# A nanobody against the helix and strands of ribosomal protein S6

A lysine projects from a helix of mitochondrial ribosomal protein S6 from Polytomella, our target. It offers a binder two kinds of chemistry: a charged tip to pair with and a hydrocarbon stem to lean on.

Target sequence: MPLYELLCLVKPLAKPEVATLMKGVGQRVLSKGGFITEVQSYGEQQLAYDIRRPFERYPSAHIFKMEFAAPTDSVAPLINDFKINEKFLRWVILKRPTYKRTIEELMEEVKAQENEEAKATQSA

Starting nanobody: QVQLVESGGGLVQSGDSLRLSCTASGRISGFFSIGWYRQAPGKRRELVADIFIGGVTVYADSVKGRFTISRDNTKDTVYLQMNSLKPEDTAVYYCNAIHLRYGGEYWGKGTQVTVSS

The predicted pose of the binder on its target:
Amino acid sequence: MPLYELLCLVKPLAKPEVATLMKGVGQRVLSKGGFITEVQSYGEQQLAYDIRRPFERYPSAHIFKMEFAAPTDSVAPLINDFKINEKFLRWVILKRPTYKRTIEELMEEVKAQENEEAKATQSA
Amino acid sequence: QVQLVESGGGLVQSGDSLRLSCTASGRISGFFSIGWYRQAPGKRRELVADIFIGGVTVYADSVKGRFTISRDNTKDTVYLQMNSLKPEDTAVYYCNAIHLRYGGEYWGKGTQVTVSS
């Protein structure tokens, strides 16, 4: 079973609401036969650039990380959960390298995914 | 199958302290998360405090600084220390957990906390 690193940026909600989102992610992983090895919360963090939505701008987000093992076919459903829940602003799921990524490296992966999505939107 | 049993509820006066316990039928080191919700009459159930694997804790803003969640893995018990209690803290308090292996969410039956003015 592959190991994954997940970073989530969610709306700057109250901490109990963020905990509910974290539990939902954990339950999805566990329901697919995975297991979770680490959870970290970075709290509300100011972003280098605002995350934009129609009629809304997010200069900050609640950031949390999860490390987990799961079947490879469980990743697409988890990504779909993020896509349909407006409280999730950004996310990245990566297979864990030999070394743990720093928060800065994970944020770079979020930015890279954001740029690829912007290119896809402009081409469509 | 996991069972969670709460204890330590009761009637107290405003300003008093109370400690709730939640004892699991299995080892609490096997939980992704374990913590406390509360529900007052006519209100939605709300998260009070939670502790995740690795020690990350979360508190509702209404209880931060007054309540402390902790765990004792040797007793398979999670505690909620409630200081400076207010009438607004009156509710049934439920233990809640998500197990690492089973993915299921488990609830205790609840314990009543009543804070008189």

All structures and binding effects here are computed, and none is measured. Numbering runs sequentially along each chain and follows no antibody scheme.

That lysine is Lys23. It forms a salt bridge with the nanobody's Asp50 and hydrogen bonds with its Tyr37 and Asn96, while binder residues Phe52 and Ile98 lie against it. Nearby, the binder's Phe32 nestles between the target's helix (Met22, Gly26) and strands (Ile36, Val39, Met66). Every change below is made to the nanobody and judged against the current lead, initially the starting design.

## CDR2 along the helix and strands

Round 1. What happens if we change Phe52 to Tyr and Val58 to Glu in CDR2, with Leu100 to Phe and Glu105 to Leu in CDR3?

Result: Predicted affinity decreases sharply, and the starting design stays. Phe52 ordinarily covers target Ala19, Met22 and Lys23, and Val58 meets target Lys15 and Ala19. Polar groups may suit this largely hydrocarbon surface poorly, but the variant cannot be placed reliably, and no single change can be blamed.

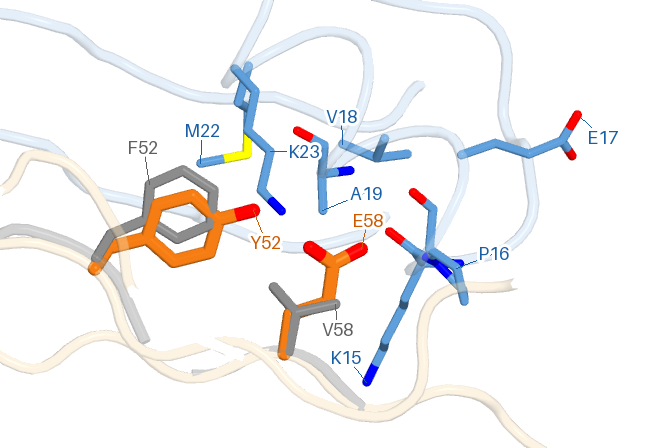
Phe52 to Tyr and Val58 to Glu laid onto the earlier pose near Lys15, Ala19, Met22 and Lys23, with old side chains gray, new ones orange and target residues blue. Dashes in these pictures mark polar contacts in a single prediction; only those that persist from model to model count as bonds in the text.

Round 2. What about Phe52 to Leu and Val56 to Ile in CDR2, with His99 to Gly and Tyr102 to Ser in CDR3?

Result: The modelled interaction gets stronger, and this becomes the current lead. Ile56 rests on target Gln40 and Ser41, which valine only grazed. Leu52 keeps target Met22 and Lys23 but gives up Ala19, while binder Val58 gains target Pro16. Ser102 brushes target Leu30 and Ser31, where tyrosine had no lasting contact, and position 99 stays marginal. The credit belongs to the set.

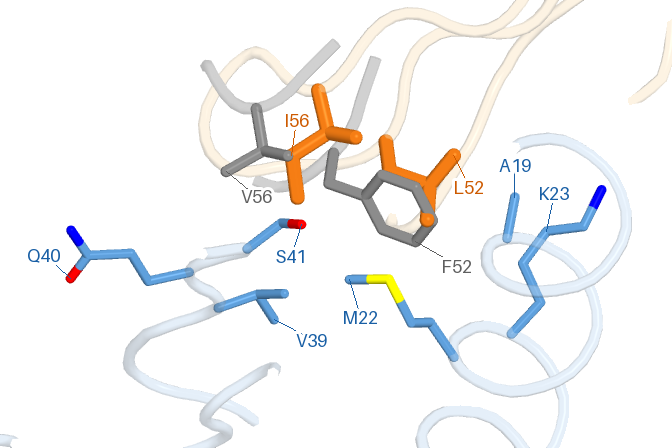
Phe52 to Leu and Val56 to Ile, with target Ala19, Met22, Lys23, Gln40 and Ser41.

Round 3. How does Val58 to Leu fare alone?

Result: It is predicted to diminish binding greatly and is dropped. Valine fits against target Lys15, Pro16 and Ala19, whereas leucine yields no dependable pose. Both are hydrophobic, so length or branching is the likely difficulty.

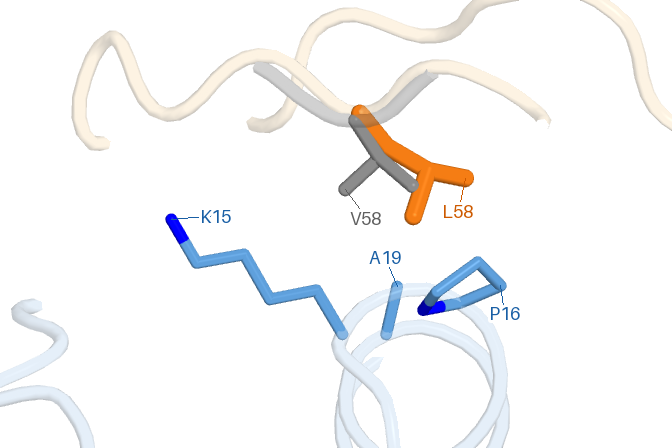
Val58 to Leu laid onto the earlier pose, beside target Lys15, Pro16 and Ala19.

Round 4. What follows from returning Ile56 to Val?

Result: Predicted affinity decreases, so isoleucine stays. Valine settles on target Val39 instead of Gln40 and Ser41. Binder Phe32 also loses target Met22, and binder Val58 loses target Pro16. Isoleucine's extra carbon may help seat the loop against the strand.

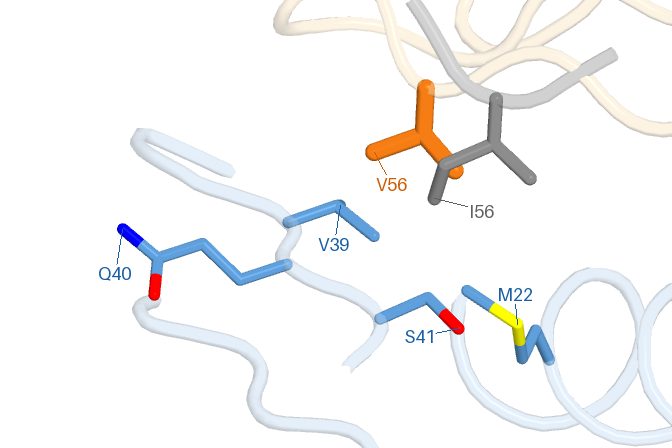
Ile56 to Val, with target Met22, Val39, Gln40 and Ser41.

## The loops around Lys23

Round 5. Suppose we combine Ser33 to Trp in CDR1 with Ile56 to Thr, Leu100 to Tyr and Arg101 to Ile?

Result: The modelled interaction gets much weaker, and the set is discarded. In the current lead, Ser33 sits against target Lys23, while Leu100 and Arg101 skim target Leu30. Tryptophan might crowd the lysine, although without a trustworthy pose that is a guess.

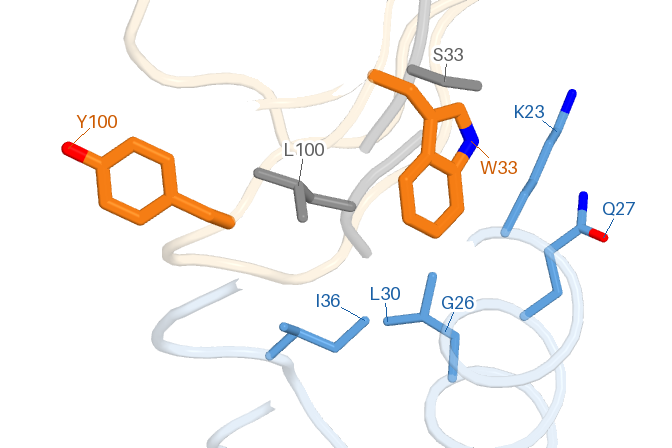
Ser33 to Trp and Leu100 to Tyr, with target Lys23, Gln27, Leu30 and Ile36.

Round 6. What do you expect from Ile56 to Val, Ile98 to Glu, Gly99 to His and Leu100 to Arg?

Result: Predicted affinity falls steeply, leaving the current lead in place. Ile98 in CDR3 had lain against target Lys23 and Gln27, but now no convincing complex emerges. The set repeats the unfavorable Val56 and puts charges at hydrophobic positions, and either could contribute.

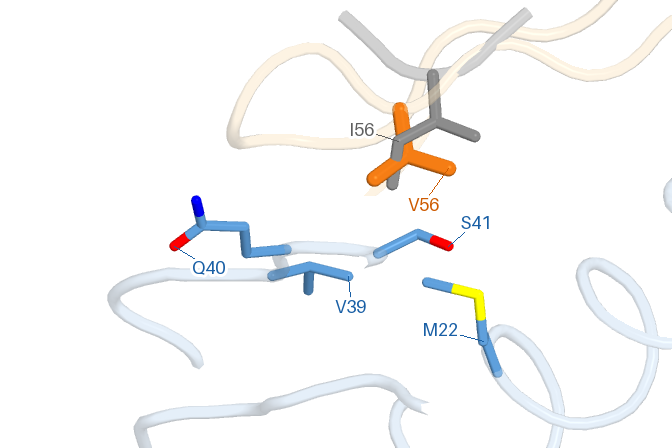
Ile56 to Val, near target Met22, Val39, Gln40 and Ser41.

Round 7. What does returning Leu52 to Phe do?

Result: It is predicted to boost binding greatly, and the variant becomes the current lead. The ring regains target Ala19 while keeping Met22 and Lys23, suggesting that a broad, flat side chain covers this helix better. Elsewhere, binder Ser102 gains a backbone-to-backbone hydrogen bond with target Ser31, although binder Phe32 loses target Met22 and Lys23, and Val58 loses target Pro16. Round 2 therefore probably advanced despite its leucine.

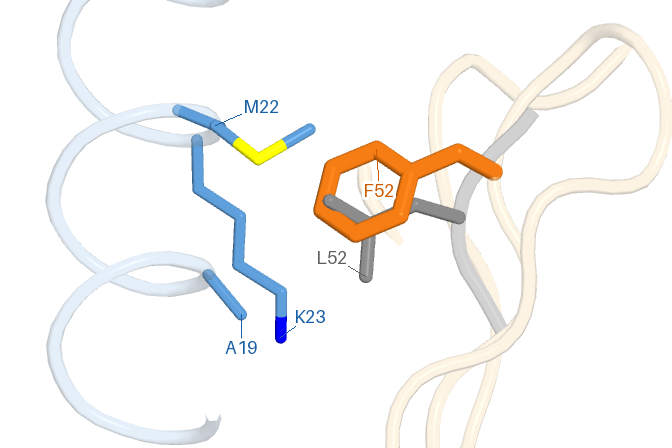
Leu52 to Phe, with target Ala19, Met22 and Lys23.

## CDR3 along the helix

Round 8. Where does Ser102 to Val take us?

Result: The modelled interaction becomes far weaker, so serine stays. Valine touches target Gly33, but the backbone bond to Ser31 disappears, as do binder Gly103's bond to target Gln27 and Phe32's contact with target Leu30. New contacts, including binder Arg101 on target Phe35 and a hydrogen bond from binder Glu105 to Gln27, do not compensate. A branched side chain may favor a different loop shape.

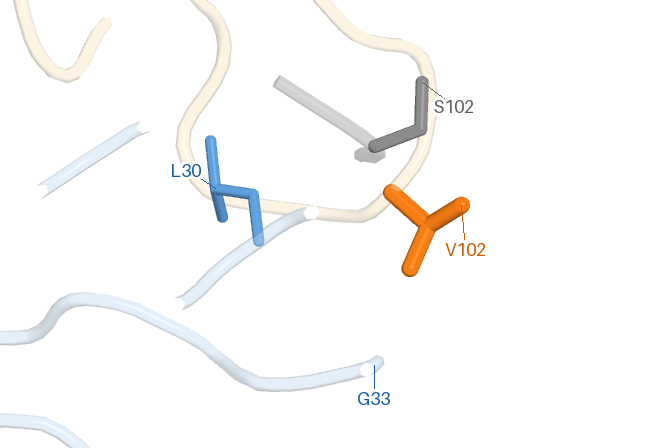
Ser102 to Val, with target Leu30 and Gly33.

Round 9. How about Asn96 to Trp, at the base of CDR3?

Result: Predicted affinity decreases greatly, and asparagine is kept. In the current lead it only just reaches target Lys23. Tryptophan presses on that lysine and binder Glu105 bonds to target Gln27, but Ser102 loses its bond to target Ser31. The added bulk plausibly displaces the loop.

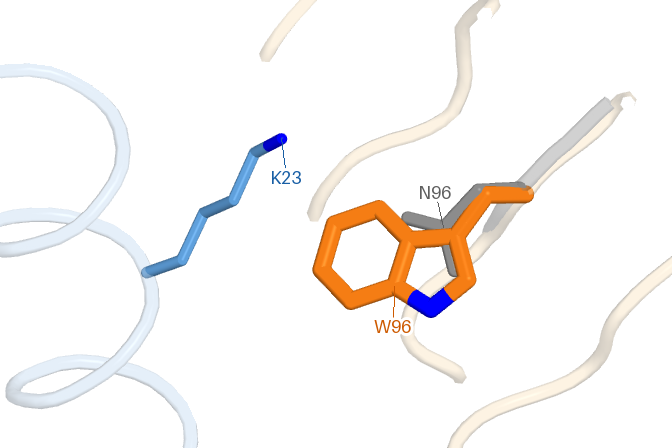
Asn96 to Trp, beside target Lys23.

Round 10. What does Ile98 to Glu do by itself?

Result: It is predicted to diminish binding severely and is set aside. Isoleucine lies along target Lys23 and Gln27, while glutamate gives no credible pose. An acid near a lysine sounds attractive, but binder Asp50 already supplies one, and this position seems to need hydrocarbon.

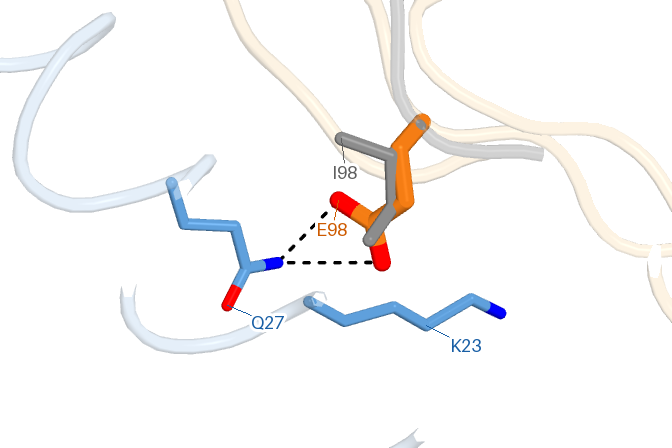
Ile98 to Glu, with target Lys23 and Gln27.

Round 11. And Ile98 to Leu?

Result: The modelled interaction gets much weaker, so isoleucine remains. Its fit against target Lys23 and Gln27 gives way to an uncertain pose. Because these side chains are isomers, hydrophobicity alone appears insufficient, and the position of the branch probably matters.

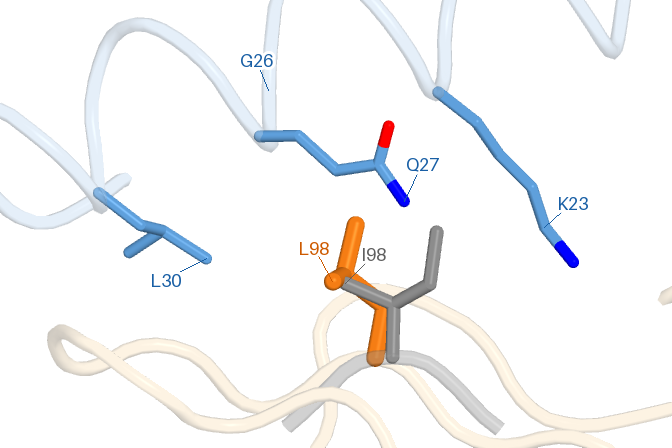
Ile98 to Leu, with target Lys23, Gly26, Gln27 and Leu30.

## CDR1 and its neighbors between helix and strands

Round 12. What comes of Phe32 to Leu, Phe52 to Trp, Tyr59 to Trp and Ser102 to Ala?

Result: Predicted affinity drops sharply, and none is kept. In the current lead, Phe32 spans target Gly26, Leu30, Ile36, Val39 and Met66, while Tyr59 in CDR2 is peripheral. Shrinking one central side chain while enlarging another may spoil the fit, but no reliable pose shows how.

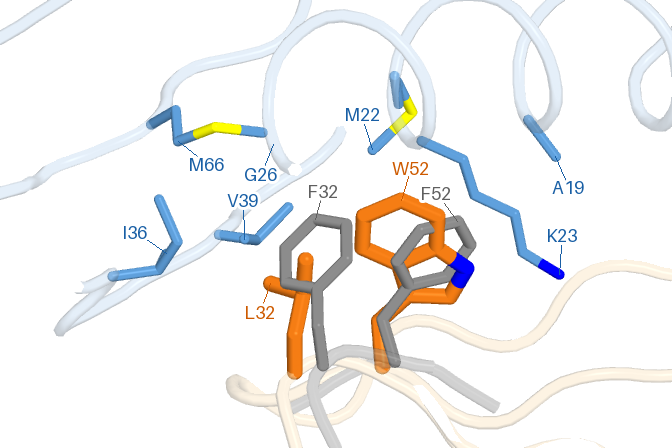
Phe32 to Leu and Phe52 to Trp, with target Ala19, Met22, Lys23, Ile36, Val39 and Met66.

Round 13. How do Phe32 to His, Asp50 to Glu, Ile56 to Leu and Gly103 to Asp fare together?

Result: They are predicted to diminish binding greatly, and the current lead stands. The variant has no well-defined placement. Histidine is more polar than phenylalanine, glutamate lengthens the salt-bridge partner of target Lys23, and aspartate restricts a backbone that bonded to target Gln27. Any of these could matter, as could the new branching at 56.

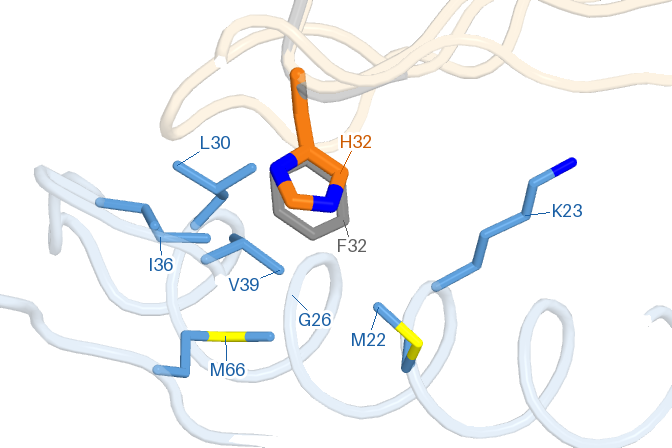
Phe32 to His laid onto the earlier pose, among target Gly26, Leu30, Ile36, Val39 and Met66.

Round 14. What if we try Phe32 to Trp, Ile98 to Ser, Leu100 to Trp and Arg101 to Val?

Result: The modelled interaction gets far weaker, and the set is dropped. Leu100 and Arg101 had only glancing contacts around target Leu30, so an oversized ring at 32 and lost hydrocarbon at 98 are natural suspects. The pose is too uncertain to confirm either.

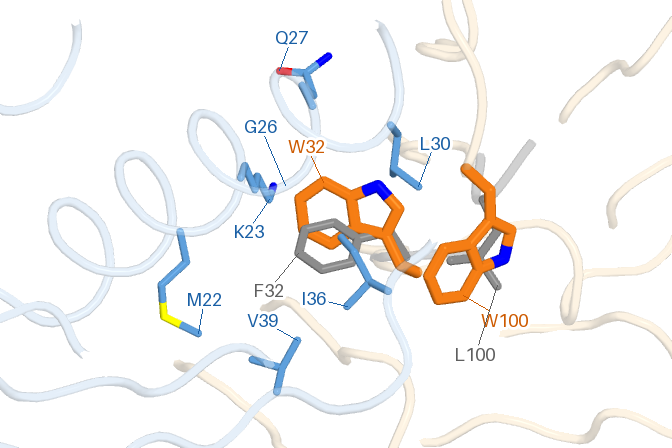
Phe32 to Trp and Leu100 to Trp laid onto the earlier pose, near target Gly26, Leu30, Ile36 and Val39.

Round 15. What would you expect of Phe32 to Leu, Val58 to Asn, Tyr59 to Leu and Asn96 to His?

Result: Predicted affinity decreases, and the current lead is retained. Leu32 holds target Gly26, Leu30 and Ile36 but misses Val39 and Met66. Asn58 keeps target Ala19 and loses Lys15, while positions 59 and 96 remain marginal. Binder Glu105 gains its bond to target Gln27 as Ser102 loses its bond to target Ser31. That exchange and the thinner packing may both contribute.

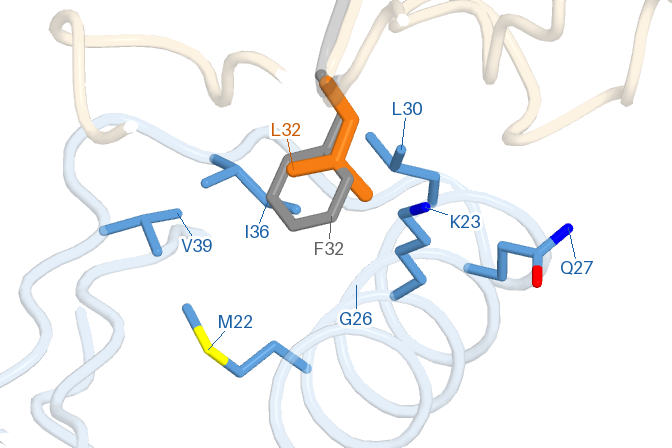
Phe32 to Leu, with target Gly26, Leu30, Ile36 and Val39.

Round 16. What happens with Phe32 to Val, Phe52 to Leu, Ile98 to Glu and Ser102 to Arg?

Result: The combination is predicted to diminish binding steeply and is discarded. The rings that covered the target's helix and strands are gone, and no dependable complex forms in the model. Leu52 and Glu98 have each been disfavored in isolation, so Val32 and Arg102 cannot be judged separately.

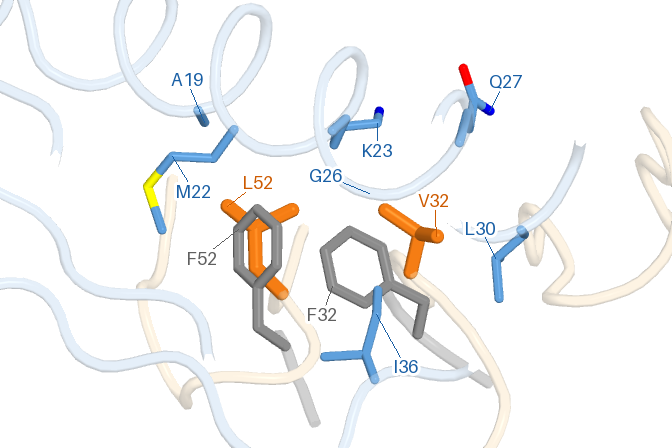
Phe32 to Val and Phe52 to Leu, with target Ala19, Met22, Lys23, Leu30 and Ile36.

Round 17. And Phe32 to Val, Phe52 to Leu and Ser102 to Arg, this time with Ile56 to Val?

Result: Predicted affinity again decreases greatly, and nothing is carried forward. Keeping Ile98 does not restore a reliable pose. Smaller side chains at 32, 52 and 56 probably leave the interface underfilled, and arginine may disturb the backbone bond to target Ser31.

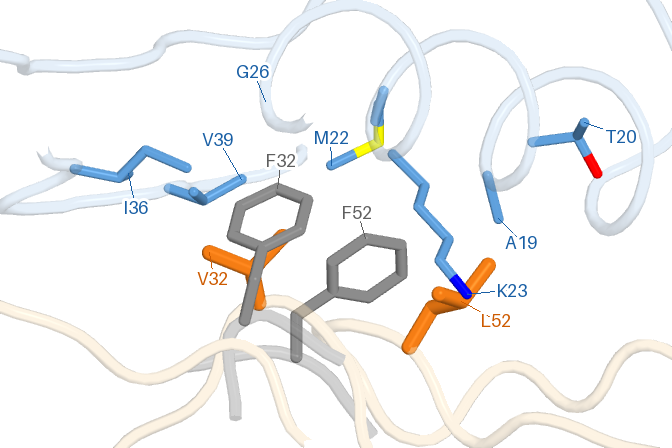
Phe32 to Val and Phe52 to Leu, with target Ala19, Met22, Lys23, Ile36 and Val39.

## The whole interface

The best design comes from round 7. It differs from the start by Val56 to Ile, His99 to Gly and Tyr102 to Ser, with a confidently modelled interface and much stronger predicted binding.

Final sequence: QVQLVESGGGLVQSGDSLRLSCTASGRISGFFSIGWYRQAPGKRRELVADIFIGGITVYADSVKGRFTISRDNTKDTVYLQMNSLKPEDTAVYYCNAIGLRSGGEYWGKGTQVTVSS

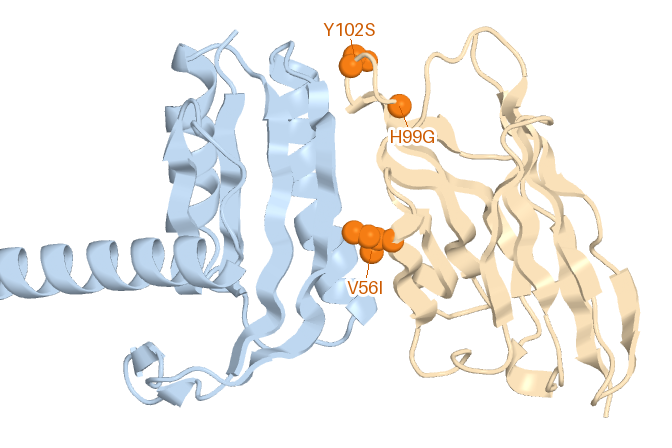
The final complex, with the target pale blue, the binder pale orange and side chains that differ from the start as orange spheres.

So what does this target want? The predictions favor phenylalanine at binder position 52, across the helix, and isoleucine at 98, beside target Lys23 and Gln27. They prefer isoleucine to valine at 56, on the strand, and valine to leucine at 58. Binder Phe32 fills the hollow between helix and strands, and Asp50 and Tyr37 meet the lysine's tip, although none of these three is tested alone.

In CDR3, the predictions favor a loop with small residues, Ser102 and Gly103, whose backbone bonds to target Ser31 and Gln27. They argue against tryptophan's bulk at 96, valine at 102, and either an acid or a shifted branch at 98. New contacts gained at the expense of that backbone pairing consistently accompany weaker predicted binding.